Researcher: This site on a bacteriocin from Lactobacillales poses a mixed chemical problem: a binder has to cover tryptophans, satisfy a strand's backbone and accommodate charged side chains nearby.

The target sequence is: MTSIVSAEVAYPAPYPIIDEWNYGVNDNYGYSDYYVKSPNNIGSKSSITNLWGTVKSSDSQKYGWAMSSSTKSWNDVRLNAHWNYFKF

The starting minibinder, 94 residues long, is: DEEEERLQRRLKRLVLALLRREARKRGVSVQELADVVERRAVEEEAAARGMPPVANVAYSNGTPDYSDPEYRRRNLRMKRRMFRILERRAARDQ

The predicted pose of the binder on its target:
Amino acid sequence: MTSIVSAEVAYPAPYPIIDEWNYGVNDNYGYSDYYVKSPNNIGSKSSITNLWGTVKSSDSQKYGWAMSSSTKSWNDVRLNAHWNYFKF
Amino acid sequence: DEEEERLQRRLKRLVLALLRREARKRGVSVQELADVVERRAVEEEAAARGMPPVANVAYSNGTPDYSDPEYRRRNLRMKRRMFRILERRAARDQ
């Protein structure tokens, strides 16, 4: 059975960007879903890395949610969730 | 750079080995100890730069990208700090 990660919701980008970041990490799984709702020339990026900074999953979308997720191997030790935006 | 890549791999192995050994001695998971050690490393880095520490070490407002030399340098610096912190803890908690 896949464990349910605790979902976190944040709105981390500075004004005037209107965004939403949904993310969660536990012992065996992590996800990072990021969406810039406004303005319409700012895209969304998300990623999952391990303790060492290795990218396990990434996504980039001009429009819509950037969604990343990964399972954790023992030598990943921990997963981290990331968000970013970019102008296009 | 192949030399930097070898250093990154060596340091990862050393940090991982110390994390596993120290976590076992303390009766905690490797992830639990890694979280504590990384939080301390972030605090030390912030103090060294004269900046407030970041409250949430599980996030980044950036794009992780190993083709970026600055990203690689930050990662190496953090691995070195973690190694030093683990070494000090191993020596003191005997």
């Amino acid at each position: 059975m896949t464990s349910i990660v605790s979902a976190e919701v944040a709105y981390p980008a500075p004004y005037p960007i209107i965004d939403e970041w949904n993310y969660g990490v536990n012992d065996n799984y992590g996800y990072s879903d990021y969406y810039v709702k406004s303005p319409n020339n700012i895209g969304s990026k998300s990623s999952i890395t391990n303790l060492w900074g290795t990218v396990k999953s990434s996504d980039s979308q001009k429009y819509g949610w950037a969604m990343s997720s990964s399972t954790k191997s023992w030598n990943d030790v921990r997963l981290n969730a990331h968000w970013n935006y970019f102008k296009f | 750079d192949e030399e930097e890549e070898r250093l990154q791999r060596r340091l990862k192995r050393l940090v991982l080995a110390l994390l596993r050994r120290e976590a076992r001695k303390r009766g905690v998971s490797v992830q639990e100890l890694a979280d504590v050690v990384e939080r301390r490393a972030v605090e030390e880095e912030a103090a060294a730069r004269g900046m407030p520490p970041v409250a949430n070490v599980a996030y980044s407002n950036g794009t992780p990208d190993y083709s970026d030399p600055e990203y690689r340098r930050r990662n190496l610096r953090m691995k070195r700090r973690m190694f030093r912190i683990l070494e000090r803890r191993a020596a003191r908690d005997q």

How do they meet?

Modeller: The binder's helices surround the target's Trp52 and reach its Trp74 and Arg78, while binder residues 58 to 62 run alongside the target strand bearing Ala81 and Trp83. All structures here are predicted, and every effect comes from comparing computed interface scores, with nothing measured. Each candidate is judged against the parent sequence, the best design up to that point.

Researcher: What does Leu16→Arg/Gln31→Ala do?

Modeller: Computed binding goes down. In the parent, Leu16 on the first helix lies against target Trp52 and Trp74, while Gln31 on the second hydrogen-bonds to target Lys72 and touches Arg78. The candidate cannot be placed reliably, so I can only infer a cost from charging a nonpolar contact or removing the amide.

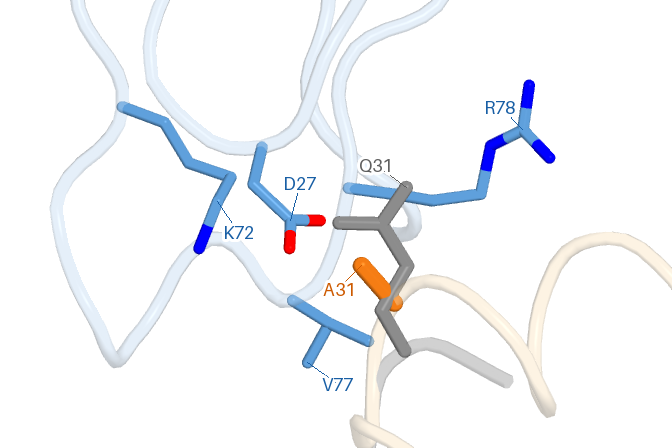
Binder Gln31→Ala, old side chain gray and new one orange, with target Asp27, Lys72, Val77 and Arg78 in blue. These views use one predicted model apiece and draw its polar contacts as dashes; the text follows the consensus of the predictions, so the two can differ.

Researcher: And Ser60→Trp/Tyr71→Ile?

Modeller: That candidate is inferior by the score. Ser60, on the binder's strand, hydrogen-bonds to target His82, and Tyr71, on its third helix, to the backbone of target Gly53. Both hydroxyls disappear, which may matter, though the new binding geometry is uncertain.

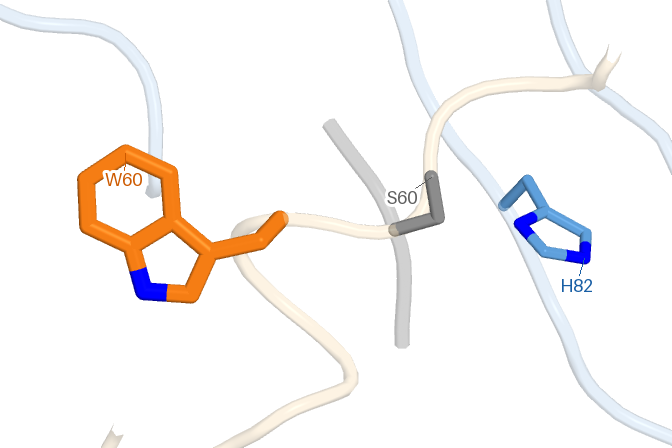
Ser60→Trp beside target His82, overlaid on the parent's pose.

Researcher: How about Arg20→Asn/Pro64→Val?

Modeller: Computed binding drops sharply. The binder's Arg20 rests on target Trp74, and its loop residue Pro64 on target Thr49 and His82. No dependable pose emerges, but asparagine has less reach than arginine, and valine lacks the ring that restrains proline's backbone.

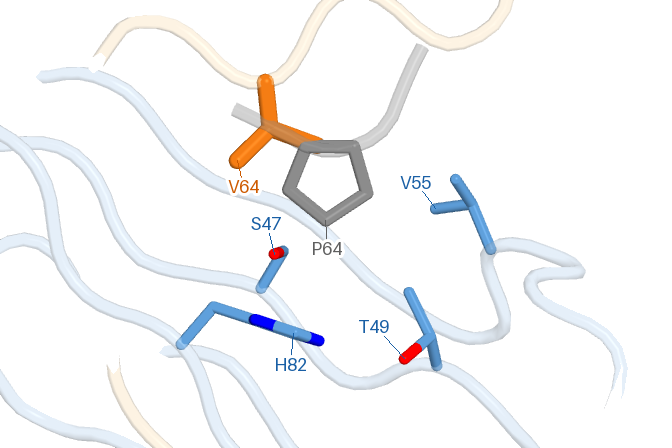
Pro64→Val among target Ser47, Thr49, Val55 and His82.

Researcher: What happens with Glu38→Arg/Met82→Phe?

Modeller: By the score, it is far inferior. Both original helix residues touch target Leu51, and Glu38 forms a salt bridge with target Arg78. Reversing that charge could bring repulsion, and a rigid ring could fit less easily than methionine. The candidate's placement is too doubtful to tell.

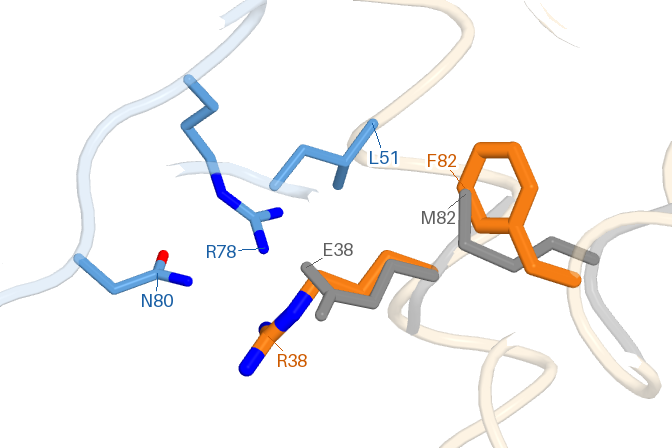
Glu38→Arg/Met82→Phe with target Leu51, Arg78 and Asn80.

Researcher: What of Ala34→Trp/Asn61→Trp?

Modeller: Computed binding goes down a long way. Ala34, on the binder's second helix, only grazes target Leu51 and Val77, while Asn61 on its strand lies against target Trp83. A light contact need not mean room for an indole ring, so crowding is plausible, though there is no trustworthy pose to show it.

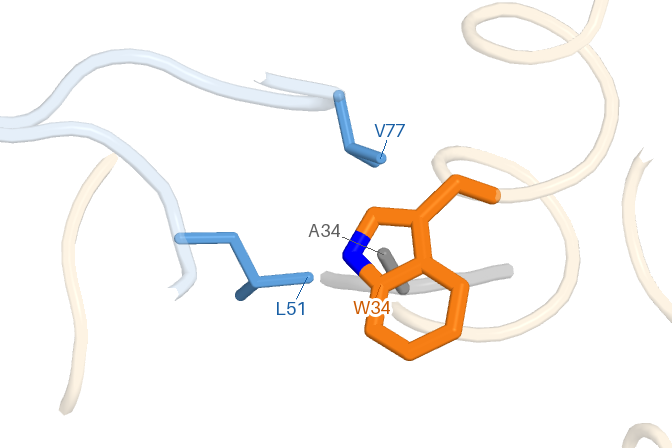
Ala34→Trp near target Leu51 and Val77.

Researcher: And Ala58→Val/Thr63→Val?

Modeller: This one scores as inferior. These loop residues flank the binder's strand: Ala58 pairs its backbone with target Ala81, and Thr63 hydrogen-bonds to target Asn84. Valine resembles threonine in shape but has no hydroxyl, and at 58 it adds branching beside the backbone. Either might hurt; the new contacts are unresolved.

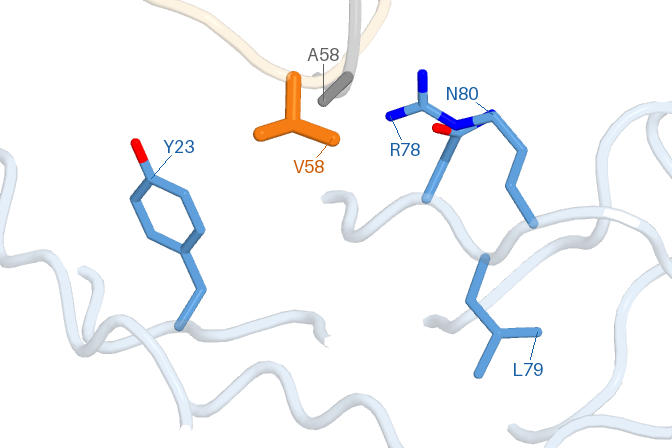
Ala58→Val with target Tyr23, Arg78, Leu79 and Asn80.

Researcher: How does Val30→Ile/Val57→Ala fare?

Modeller: Computed binding falls. The binder's Val30, on the second helix, touches target Val77, and its loop residue Val57 just brushes target Arg78 and Asn80. The candidate has no clear docking position, and those modest contacts don't explain the decline.

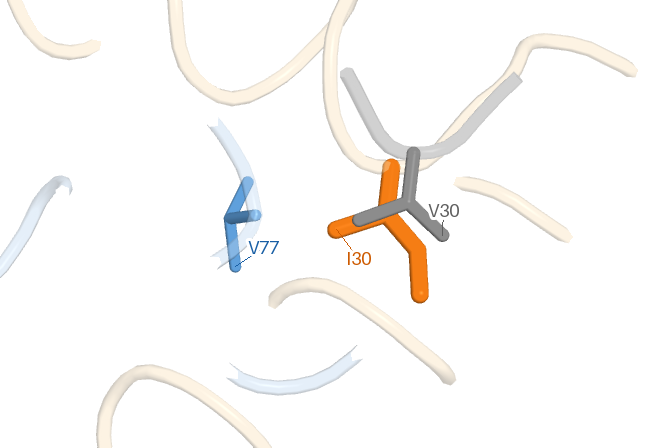
Val30→Ile next to target Val77.

Researcher: What about Ala58→Tyr/Ser60→Thr?

Modeller: Computed binding goes up. Tyr58 keeps the backbone bond to target Ala81 and now leans on target Arg78, a partner that suits an aromatic ring. Thr60 retains serine's hydrogen bonds to target His82 and Trp83, loses the packing on His82, and adds a backbone bond to Ala81. Nearby, binder Asn61 gains hydrogen bonds to the target's Trp83 backbone and Asn84, while farther off binder Leu16 reaches target Asn75.

Threonine favors strand conformations and may firm up the pairing, but neither mutation can be credited alone. Both enter the parent sequence.

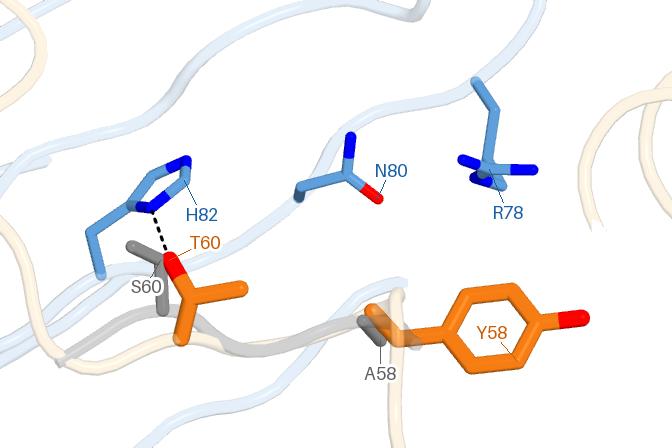
Ala58→Tyr/Ser60→Thr with target Arg78, Asn80 and His82.

Researcher: From that parent, what does Val15→Ala/Pro64→Gly give?

Modeller: A large fall in computed binding. Val15, on the binder's first helix, covers part of target Trp52, and Pro64 sits against target Thr49 and His82. Both mutations remove nonpolar surface, and glycine may loosen the loop, although the resulting arrangement is uncertain.

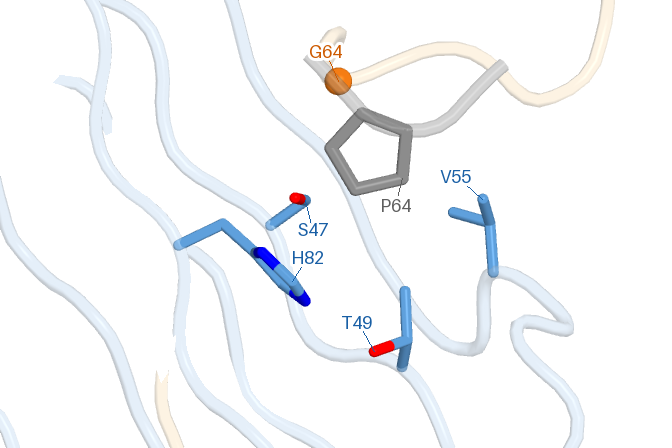
Pro64→Gly overlaid on the parent's pose, with target Ser47, Thr49, Val55 and His82.

Researcher: And Lys12→Met/Lys79→Phe?

Modeller: It is greatly inferior by the score. These lysines, on the binder's first and third helices, lie against target Trp52, and Lys79 also hydrogen-bonds to its backbone. Phenylalanine's side chain cannot do that. Without a credible pose the cause stays open, but greasier residues around a tryptophan are no automatic gain.

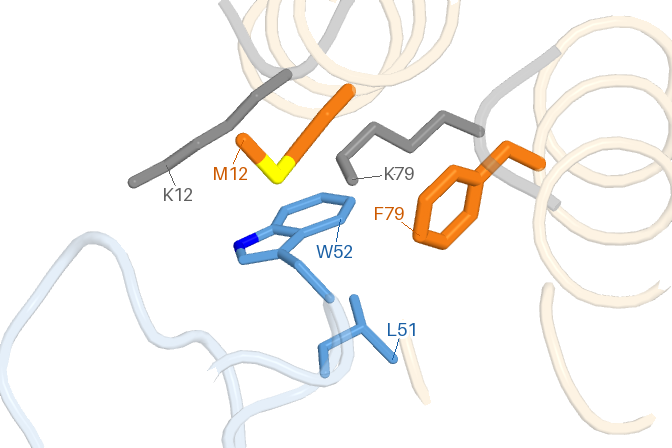
Lys12→Met/Lys79→Phe around target Leu51 and Trp52.

Researcher: What follows from Val57→Gln/Tyr59→Lys?

Modeller: Computed binding goes down steeply. Val57 has little contact to lose, but Tyr59, on the binder's strand, nestles against target Trp21, Tyr23 and Ala81. A flexible, charged lysine probably suits that aromatic patch poorly, though this candidate's contacts cannot be established.

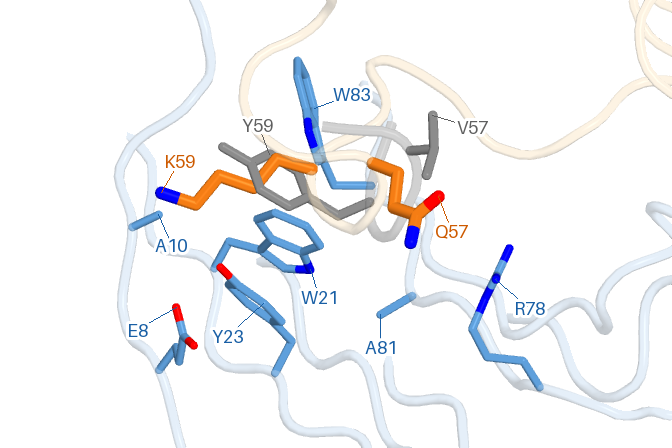
Val57→Gln/Tyr59→Lys with target residues including Trp21, Tyr23, Arg78 and Ala81.

Researcher: How about Gln31→Glu/Thr63→Trp?

Modeller: The score puts it far below the parent. Glu31 trades packing on target Arg78 for a salt bridge with target Lys72. Trp63 gives up the hydrogen bond to target Asn84 and spreads over the target's Lys45 to Ser47 and His82 to Asn84, while binder Thr60 gains packing on Trp83. However, binder Leu16, Val30 and Tyr58 lose touch with target Asn75, Val77 and Arg78, respectively. The local gains may come at the expense of the wider fit.

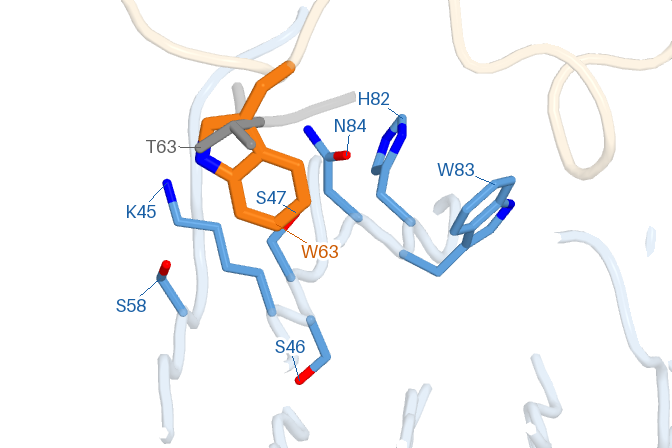
Thr63→Trp with target residues including Lys45, Ser47, His82 and Asn84.

Researcher: What does Tyr59→Leu/Tyr71→Gly do?

Modeller: Computed binding is much lower. Leucine stays hydrophobic but lacks the flat ring that Tyr59 offers target Trp21 and Tyr23. Glycine removes the side chain with which Tyr71 touches and hydrogen-bonds to target Gly53. Either loss could be responsible, as the complex is not reliably modelled.

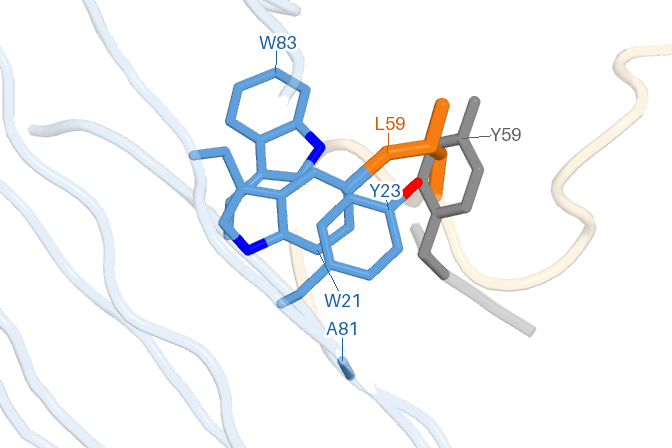
Tyr59→Leu among target Trp21, Tyr23, Ala81 and Trp83.

Researcher: And Thr60→Glu/Tyr71→Asp?

Modeller: That is far inferior by the score. The parent's residues hydrogen-bond to the target's His82 and Gly53 backbone, and Thr60 also pairs with the target strand. Carboxylates cannot donate hydrogen bonds as hydroxyls do and are costly to bury, a possible explanation in the absence of a settled pose.

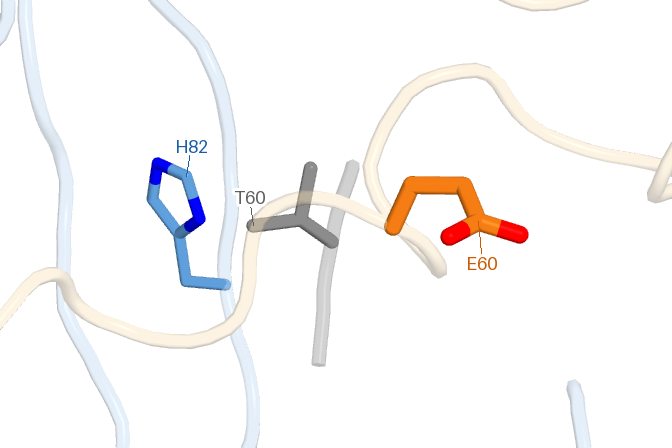
Thr60→Glu beside target His82.

Researcher: What happens with Lys12→Glu/Tyr58→Arg?

Modeller: The candidate is superior by the score. Glu12 lies against target Trp52 as lysine did, suggesting that this contact tolerates either charge. Arg58 keeps the packing on target Arg78 and the backbone bond to Ala81, and adds hydrogen bonds to the target's Leu79 backbone and Asn80. These may offset having its positive charge close to Arg78.

Elsewhere, binder Glu38 gains a hydrogen bond to target Asn80, and binder Met82 reaches Trp52. The binder's Tyr66 and Lys79 lose their bonds to the Trp52 backbone, and its Val30 leaves target Val77. The mutations' shares cannot be separated, and both join the parent sequence.

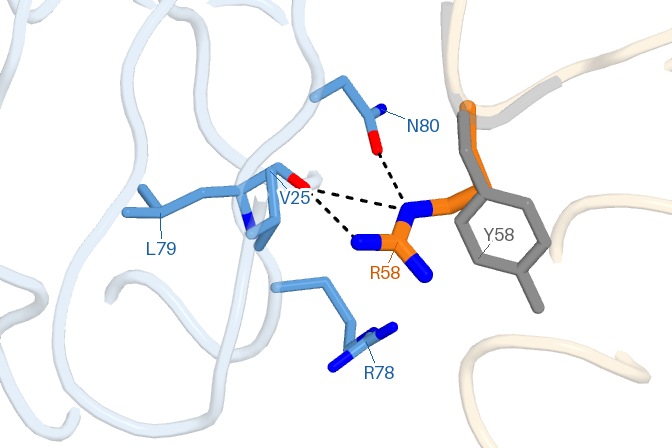
Tyr58→Arg with target Val25, Arg78, Leu79 and Asn80.

Researcher: How does Thr60→Tyr/Asn61→Gly compare with that parent?

Modeller: Computed binding goes down. Tyr60 preserves the backbone pairing and rests on target Asn80 and His82, but loses the hydrogen bond to His82. Gly61 hardly meets target Trp83, giving up asparagine's packing there and its bonds to the Trp83 backbone and Asn84. Binder Arg58 also loses its bond to target Leu79. The added bulk apparently fails to replace these polar contacts.

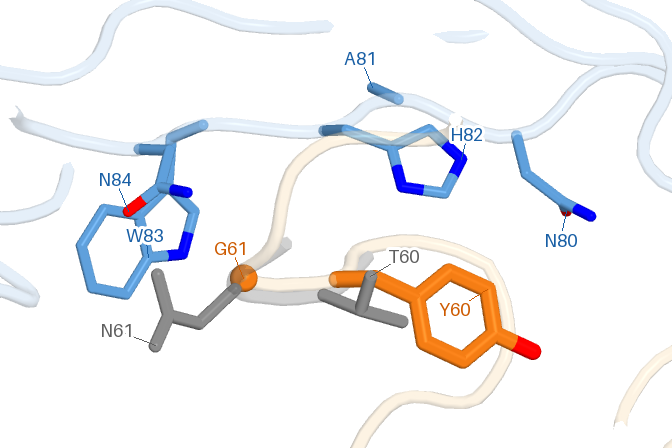
Thr60→Tyr/Asn61→Gly along target residues Asn80 to Asn84.

Researcher: What about Val57→Ser/Gly62→Asn?

Modeller: Computed binding is essentially unchanged, so the parent sequence stays. Ser57 remains on the fringe, and Asn62 keeps glycine's backbone bond to target Trp83, which needs no particular side chain. Binder Glu38 loses its hydrogen bond to target Asn80, as does Asn61 with target Trp83 and Asn84. The contacts don't explain why that costs so little.

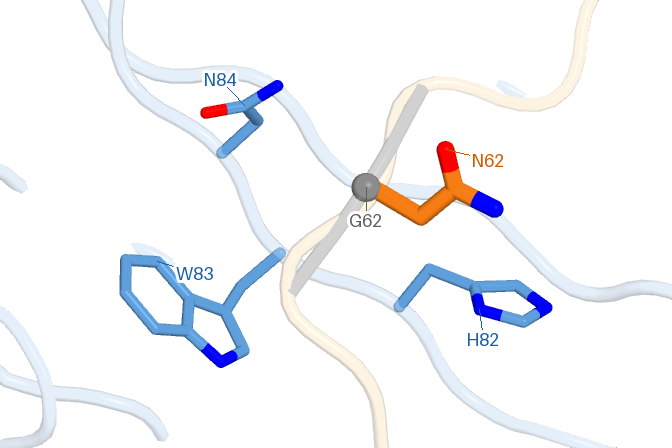
Gly62→Asn near target His82, Trp83 and Asn84.

Researcher: And Val57→Ile/Tyr59→Trp?

Modeller: Computed binding falls heavily. Ile57 still only skims the target. Trp59 keeps contact with target Trp21 and Tyr23 and reaches Pro12, but loses Val25 and Ala81, while binder Arg58 loses its bond to the target's Leu79 backbone. The larger ring may sit differently and disturb its neighbor, though Ile57 could contribute.

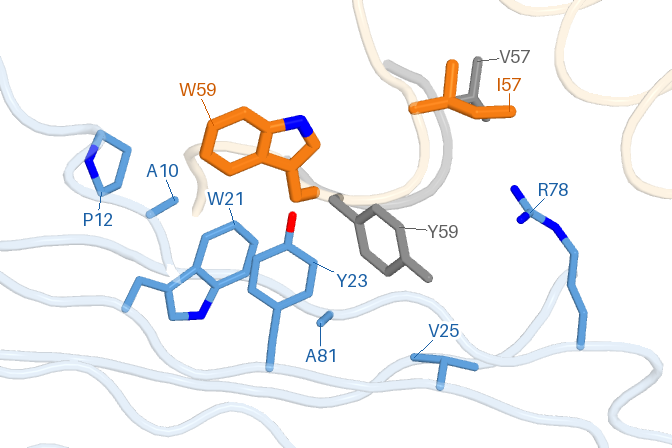
Val57→Ile/Tyr59→Trp with target residues including Pro12, Trp21, Tyr23, Val25 and Ala81.

Researcher: Which design comes out best overall?

Modeller: The one carrying Lys12→Glu/Ala58→Arg/Ser60→Thr relative to the start. It is far superior to the starting design by the score, and its interface is predicted with confidence.

Its sequence is: DEEEERLQRRLERLVLALLRREARKRGVSVQELADVVERRAVEEEAAARGMPPVANVRYTNGTPDYSDPEYRRRNLRMKRRMFRILERRAARDQ

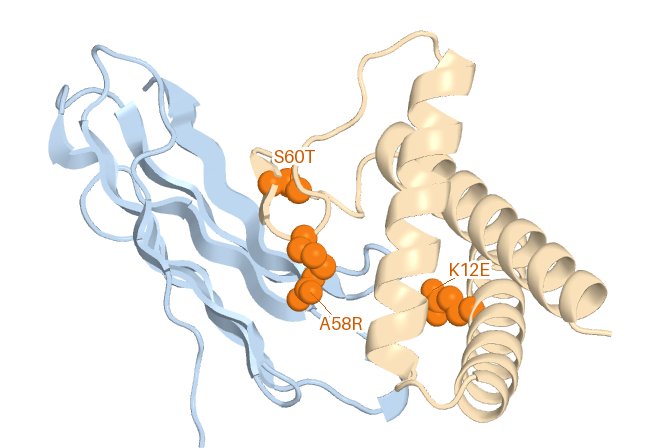
The whole final complex, target pale blue and binder pale orange, with side chains that differ from the start as orange spheres.

Researcher: What does this target want from a binder?

Modeller: The predictions favor backbone pairing between binder residues 58 to 62 and target Ala81 and Trp83. Along that stretch they favor a long hydrogen-bond donor, arginine, at 58, tyrosine at 59 against target Trp21 and Tyr23, a compact threonine at 60 beside target His82, and asparagine at 61. Just beyond, binder Thr63 supplies a hydrogen bond and Pro64 a rigid packing surface.

On the helices, they favor keeping nonpolar Val15, Leu16 and Met82, plus long side chains at 12 and 79, around target Trp52. The best design also keeps Arg20 on target Trp74, Tyr71 at target Gly53, and acidic Asp35 and Glu38 facing target Arg78 and Asn80.

They disfavor candidates that replace binder Tyr59, Pro64 or Tyr71, reverse the charge at 38, put an aromatic or acidic residue at 60, or add tryptophan at 34, 61 or 63. Because the mutations come in pairs, each preference for a single position remains an inference.